# Reviewing a minibinder against MOB kinase activator 1A

A helical methionine on MOB kinase activator 1A lies where the first and third helices of this 74-residue minibinder meet the target. The surrounding site mixes nonpolar patches with acidic side chains.

Target: MKEAVQLPEGEDLNEWLAVNVADFYNQLSMLYATITEFCTPQTCKSMTAGPSYKYLWQEGPKYPKPVELPACEYIGNLMDWVDAQLENEQIFPSMIGVPFPKNFESIVKNIMKRLFRIYAHCYYHHLDNFKELGTIAHLNTSFKQFIFFTKEFNLIPQDQLEPLKEIIDNIMKC

Starting binder: RRKLFELIKLAARAAEEGDEELLEELLEKLFERLRRRFRKFSRRRGNRFDDDERVRRQREIYRDIFFNIFRRRR

This is the structural model for those sequences.
Amino acid sequence: MKEAVQLPEGEDLNEWLAVNVADFYNQLSMLYATITEFCTPQTCKSMTAGPSYKYLWQEGPKYPKPVELPACEYIGNLMDWVDAQLENEQIFPSMIGVPFPKNFESIVKNIMKRLFRIYAHCYYHHLDNFKELGTIAHLNTSFKQFIFFTKEFNLIPQDQLEPLKEIIDNIMKC
Amino acid sequence: RRKLFELIKLAARAAEEGDEELLEELLEKLFERLRRRFRKFSRRRGNRFDDDERVRRQREIYRDIFFNIFRRRR
């Protein structure tokens, strides 16, 4: 399991980061989409991970200052933002020999940090929905791989992982 | 231009509504989009990774998740 996230011998780090970011985006967007009927402005008025963590959205000309959004709107903006970056040739170039930008690792760290917020929201507020749908094992497997990858490359600061510390500690004991 | 996350949400809705034909159509569109994206990563890396296997695993996961929802809604 942990060996699967390790940088393959001879592989460029940025190439490995790029393909795995796309994988985690796909897994998480699919998992969240299955519970969108339960994540409404009425049930999730803010983007939170339990009572202690609230996230404000800030991005681009539409959201120049931090703004409180319902979780579903926050997550929708976040998913569209990640997809747009994955399709941006200046960040994720498709042509052989075109280098990744010099700040690529920083860009990856910001993406992974924001994706973690979606996992955290799902675990705190929608775990019963995943149980009812019979998809909790897919959520757990996706998050386990996400944490192994994040830890392998030090992509998310420890303080940002705090909302799910107990689950993460259990994952890392394996 | 339909964004990828909107397409994924449409597939989830088709599963919830029990529309098998639409679900299959949307899943195939999703799978094609995934294949195109991972092929560009594969080309840059000289096809050193089995990205066809990676896409195949994603397709199996998509199908397992959405058809479990479809069956539970019946």

All structures and binding effects here come from computation, not measurement. Each variant makes substitutions in the baseline, the best binder so far, and is compared with it.

## 1. Position 3

Changing lysine 3 to glutamine is expected to reduce affinity. This residue, just ahead of the binder's first helix, still touches the target's Asp80 but no longer forms a salt bridge with it. The missing charge is the likely cost.

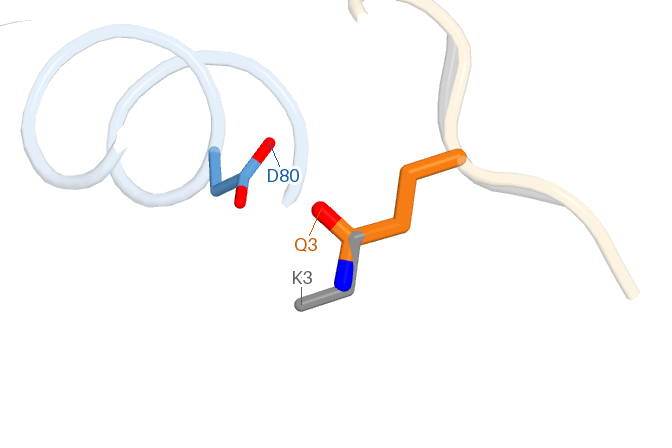
Lysine 3 to glutamine beside the target's Asp80, with the old side chain gray, the new one orange and target residues blue. Dashes in these pictures mark polar contacts in a single prediction; the text follows the consensus of the predictions, so the two can differ.

## 2. Positions 37 and 45

Arginine 37 to methionine with arginine 45 to glycine is predicted to bind worse. Both sit in the binder's second helix. Met37 trades salt bridges to the target's Asp83 and Glu87 for contact with Ala22, while Gly45 loses the bridge to Glu11. Either loss could be responsible.

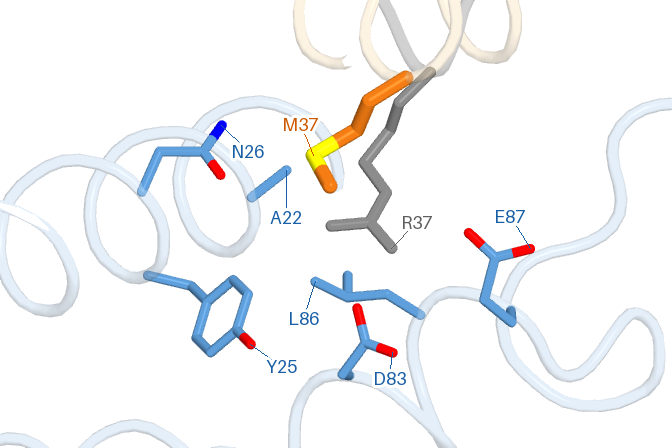
Arginine 37 to methionine, with target residues Ala22, Asp83, Leu86 and Glu87.

## 3. Positions 41 and 54

Together, phenylalanine 41 to histidine and arginine 54 to glutamate are expected to hurt greatly. The binder's Phe41 rests against the target's Ala18, Val19, Ala22 and Phe92, whereas the more polar histidine keeps only Phe92. In the third helix, Glu54 replaces a salt bridge to the target's Asp23 with likely repulsion.

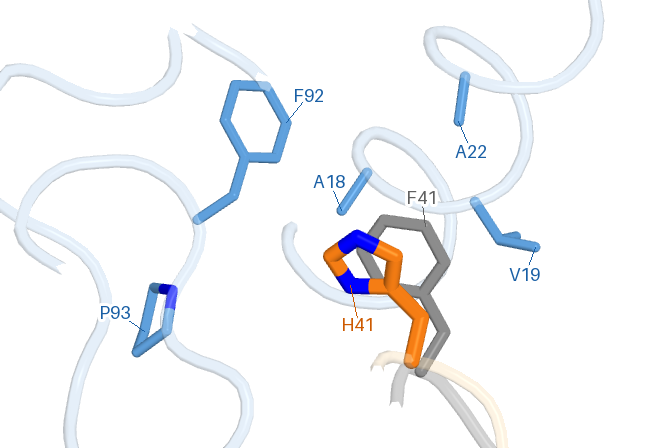
Phenylalanine 41 to histidine, with target residues Ala18, Val19, Ala22 and Phe92.

## 4. Position 3

With lysine 3 to histidine, the binder is predicted to bind worse. Histidine touches the target's Asp80 and hydrogen-bonds to Asp83, but the salt bridge disappears. As with glutamine, a largely neutral side chain seems a poor replacement here.

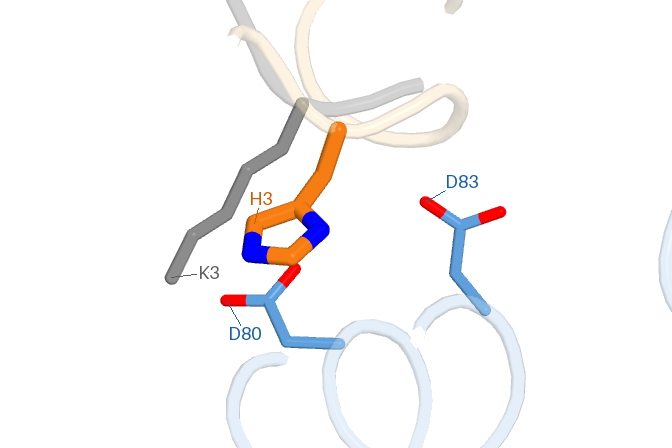
Lysine 3 to histidine beside the target's Asp80 and Asp83.

## 5. Positions 45 and 62

Combining arginine 45 to glutamate and tyrosine 62 to arginine is expected to reduce affinity sharply. Glu45 gives up the bridge to the target's Glu11 and puts negative charge near Glu15. Arg62 leaves the target's Met30 for polar partners, including Asn20 and Asp23. The binder's Phe38 also loses its packing, so the damage may be distributed.

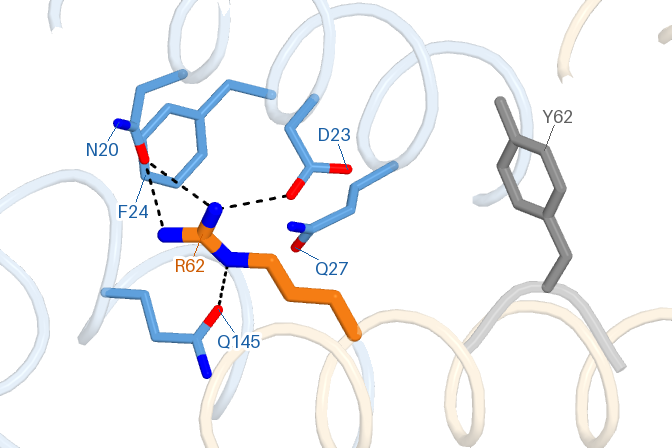
Tyrosine 62 to arginine, with the old binder overlaid on the new pose, near the target's Asn20, Asp23, Gln27 and Gln145.

## 6. Positions 5 and 37

A variant carrying phenylalanine 5 to glutamine and arginine 37 to tyrosine is predicted to bind far worse. The binder's Phe5 lies against the target's Ser29, Tyr32, Gly76 and Met79, a patch glutamine only grazes. Tyr37 hydrogen-bonds to the target's Asp83 but cannot form arginine's salt bridges. Lost packing and lost charge may both contribute.

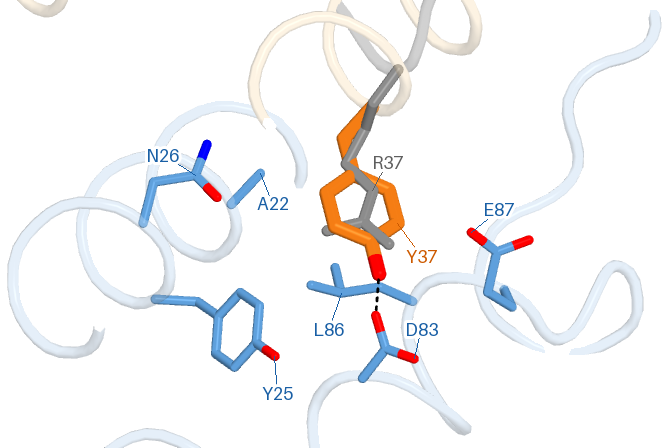
Arginine 37 to tyrosine, with target residues Tyr25, Asp83, Leu86 and Glu87.

## 7. Position 58

Changing glutamine 58 to leucine is expected to enhance affinity. This third-helix residue exchanges a hydrogen bond to the target's Asp23 for packing against Asn26. Leucine may be easier to bury, while the binder's Arg54 still pairs with Asp23. Elsewhere, the binder's Arg45 switches its salt bridge from the target's Glu11 to Glu15. This variant becomes the baseline.

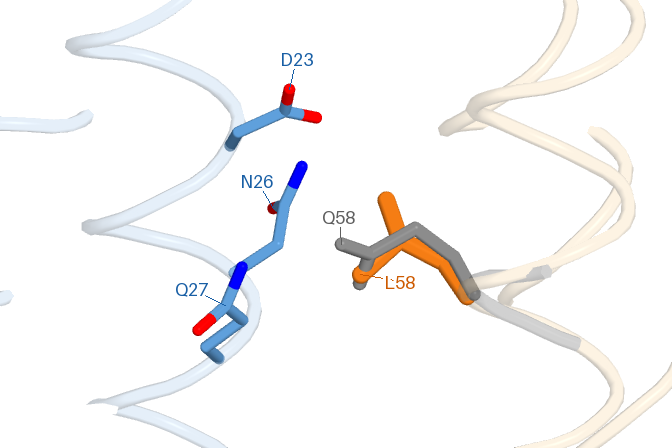
Glutamine 58 to leucine, with target residues Asp23, Asn26 and Gln27.

## 8. Position 4

The substitution of leucine 4 to valine is expected to hurt badly. Valine retains contact with the target's Asp83 and adds Tyr25, so its own contacts do not explain the result. Its branching close to the backbone may suit the binder's first helix less well.

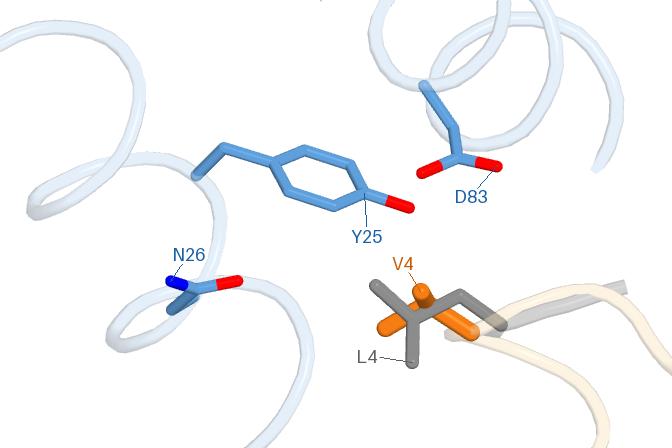
Leucine 4 to valine, with target residues Tyr25, Asn26 and Asp83.

## 9. Positions 4 and 40

Pairing leucine 4 to valine with lysine 40 to arginine gives a design predicted to bind much worse. Val4 now touches the target's Tyr25 instead of Asp83. In the second helix, Arg40 keeps lysine's salt bridge to the target's Glu89 and trades the one to Glu87 for backbone hydrogen bonds to Leu86 and Phe92. Valine alone fares similarly, making it the likelier cause.

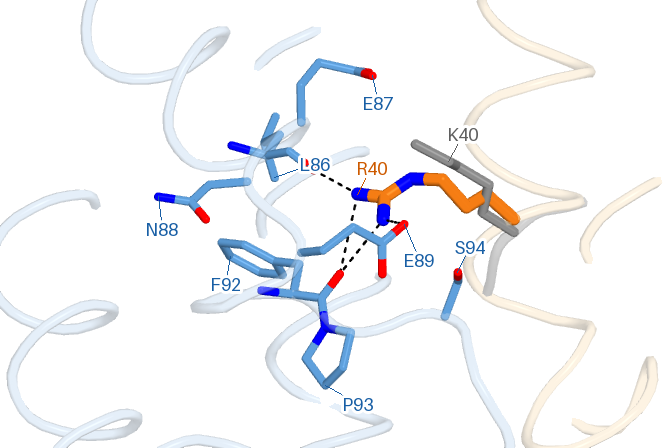
Lysine 40 to arginine, with target residues Leu86, Glu87, Glu89 and Phe92.

## 10. Positions 8 and 40

Isoleucine 8 to serine plus lysine 40 to arginine leaves predicted affinity about level. Serine, in the first helix, scarcely reaches the target's Ser29 and Met30, which isoleucine lies against. Arg40 again bonds to the target's backbone. A loss and a gain may cancel, or both may matter little. The baseline stands.

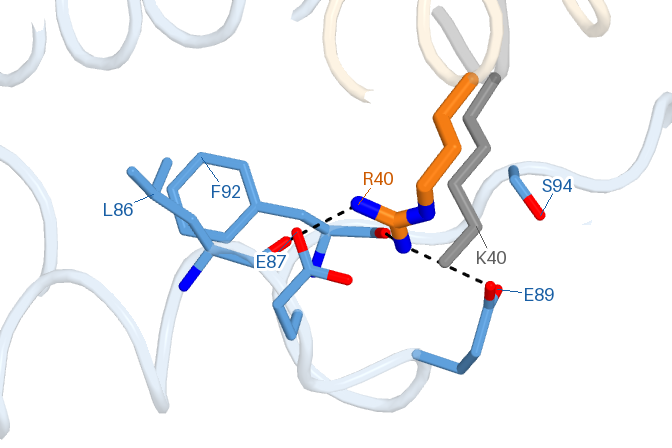
Lysine 40 to arginine, with target residues Leu86, Glu89, Phe92 and Ser94.

## 11. Positions 40 and 65

With lysine 40 to arginine and isoleucine 65 to valine, the design is predicted to bind better. Arg40 again reaches the backbone of the target's Leu86 and Phe92, and the binder's Phe41 gains contact with Phe92. In the third helix, the smaller Val65 keeps the target's Met30 and His138 but releases Thr135. Neither substitution is tested alone, so credit cannot be assigned. Both enter the baseline.

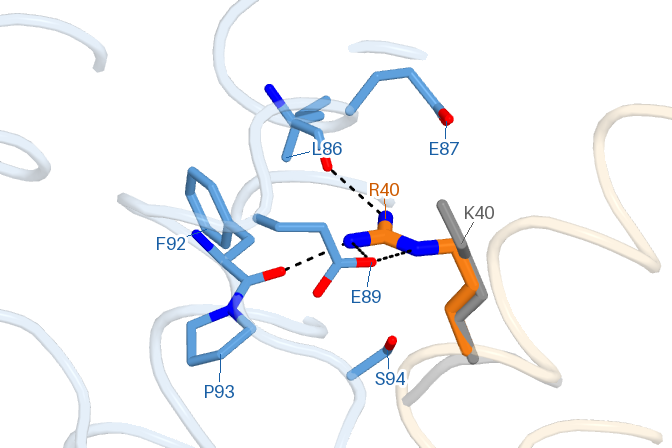
Lysine 40 to arginine, with target residues Leu86, Glu89, Phe92, Pro93 and Ser94.

## 12. Position 16

Changing glutamate 16 to arginine is expected to make little difference. At this first-helix position, a like-charge approach to the target's Glu37 becomes a salt bridge. Water may screen the pair, though the contacts alone do not explain the flat result. The baseline keeps glutamate.

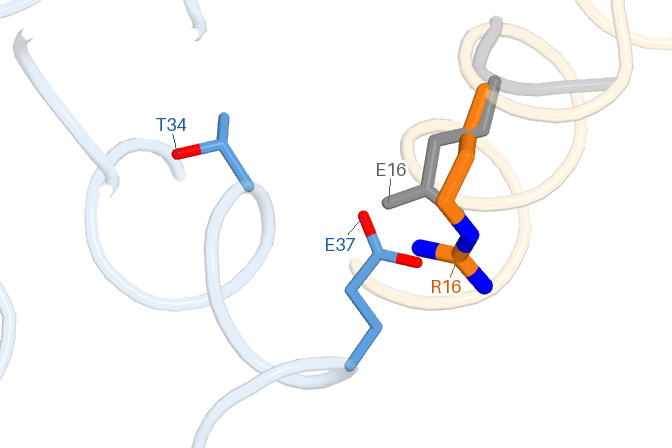
Glutamate 16 to arginine beside the target's Thr34 and Glu37.

## 13. Positions 12 and 54

Alanine 12 to tryptophan alongside arginine 54 to glutamate is expected to reduce affinity greatly. Trp12 extends the first helix's contact from the target's Ala33 to Thr34 and Leu133, but the binder's Ile8 loses Met30. Glu54 again faces the target's Asp23 with like charge. That repulsion is a recurring suspect, although tryptophan's bulk cannot be excluded.

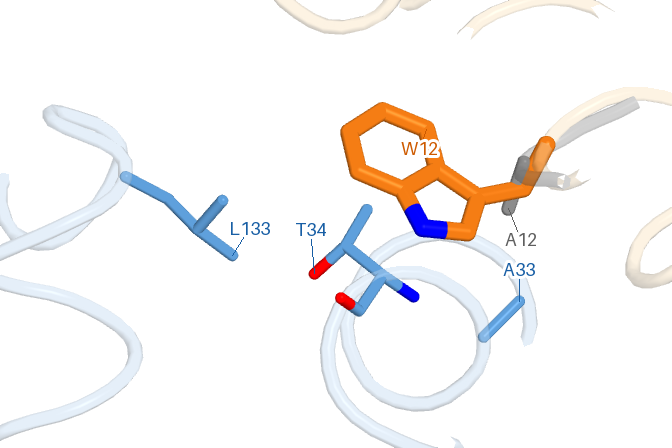
Alanine 12 to tryptophan, with target residues Ala33, Thr34 and Leu133.

## 14. Positions 37 and 54

Making arginine 37 to histidine and arginine 54 to tyrosine together is expected to hurt severely. His37 makes only glancing contacts and loses the bridges to the target's Asp83 and Glu87. Tyr54 lies against the target's Val19 and Asp23 without pairing charges. Packing alone appears insufficient beside these acids.

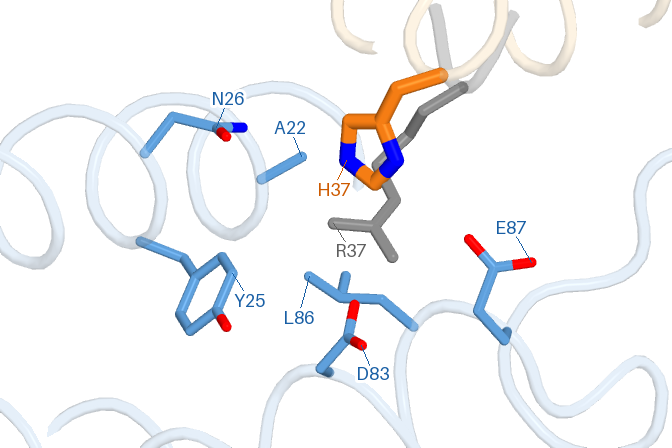
Arginine 37 to histidine, with target residues Asn26, Asp83, Leu86 and Glu87.

## 15. Positions 16 and 62

For glutamate 16 to isoleucine with tyrosine 62 to phenylalanine, predicted binding is essentially unchanged. Ile16 removes the like charge near the target's Glu37 but makes little contact. Phe62 loses a hydrogen bond to the backbone of the target's Asn26 while still resting on Asn26 and Met30. Neither is carried forward.

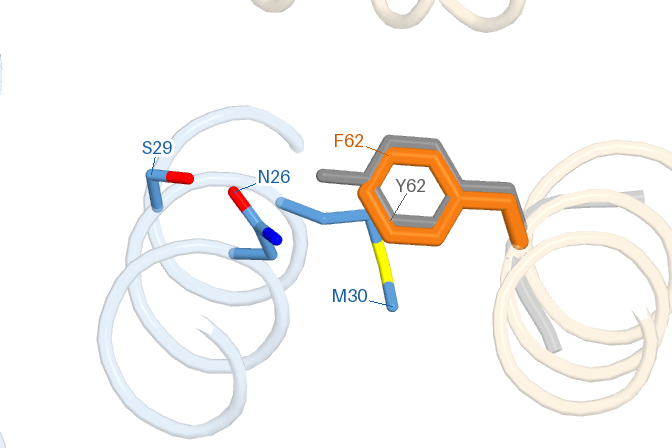
Tyrosine 62 to phenylalanine, with target residues Asn26, Ser29 and Met30.

## 16. Position 62

On its own, tyrosine 62 to phenylalanine is expected neither to help nor to hurt appreciably. The ring stays against the target's Asn26 and Met30, suggesting that the hydroxyl and its hydrogen bond are dispensable. Tyrosine remains in the baseline.

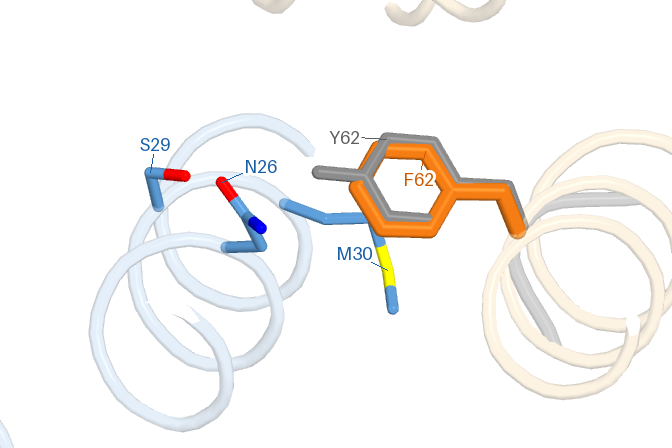
Tyrosine 62 to phenylalanine beside the target's Asn26 and Met30.

## What the target wants

The best design is variant 11, carrying glutamine 58 to leucine, lysine 40 to arginine and isoleucine 65 to valine. It is predicted to bind far better than the starting binder, with a confidently modelled interface.

Final binder: RRKLFELIKLAARAAEEGDEELLEELLEKLFERLRRRFRRFSRRRGNRFDDDERVRRLREIYRDVFFNIFRRRR

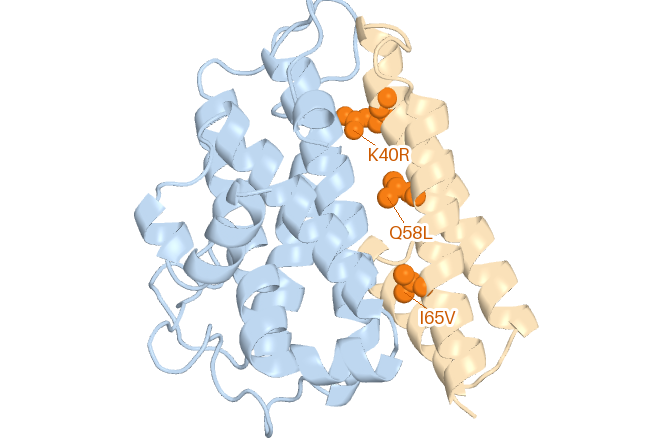
The final complex, with the target pale blue, the binder pale orange and side chains that differ from the start as orange spheres.

The predictions favor positive charge facing the target's acids: binder Lys3 at Asp80, Arg37 at Asp83 and Glu87, Arg45 at Glu15, and Arg54 at Asp23. Of these, only Lys3 is tested alone. The binder's Arg40 and the untested Arg44 also hydrogen-bond to the target's backbone in and near the loop containing Phe92. Charge pairing is not rewarded everywhere, since binder position 16 is indifferent to the changes tried.

Between these charges, the predictions favor nonpolar packing. On the binder, that means Leu58 against the target's Asn26, an aromatic ring at 62 and Val65 against Met30, and probably Phe5 by Tyr32 and Phe41 by Phe92. They argue against valine at binder position 4 and neutral replacements at 3. On evidence from paired substitutions only, they also discourage glutamate at 45 or 54, removing the charge at 37, and polar replacements for the rings at 5, 41 and 62.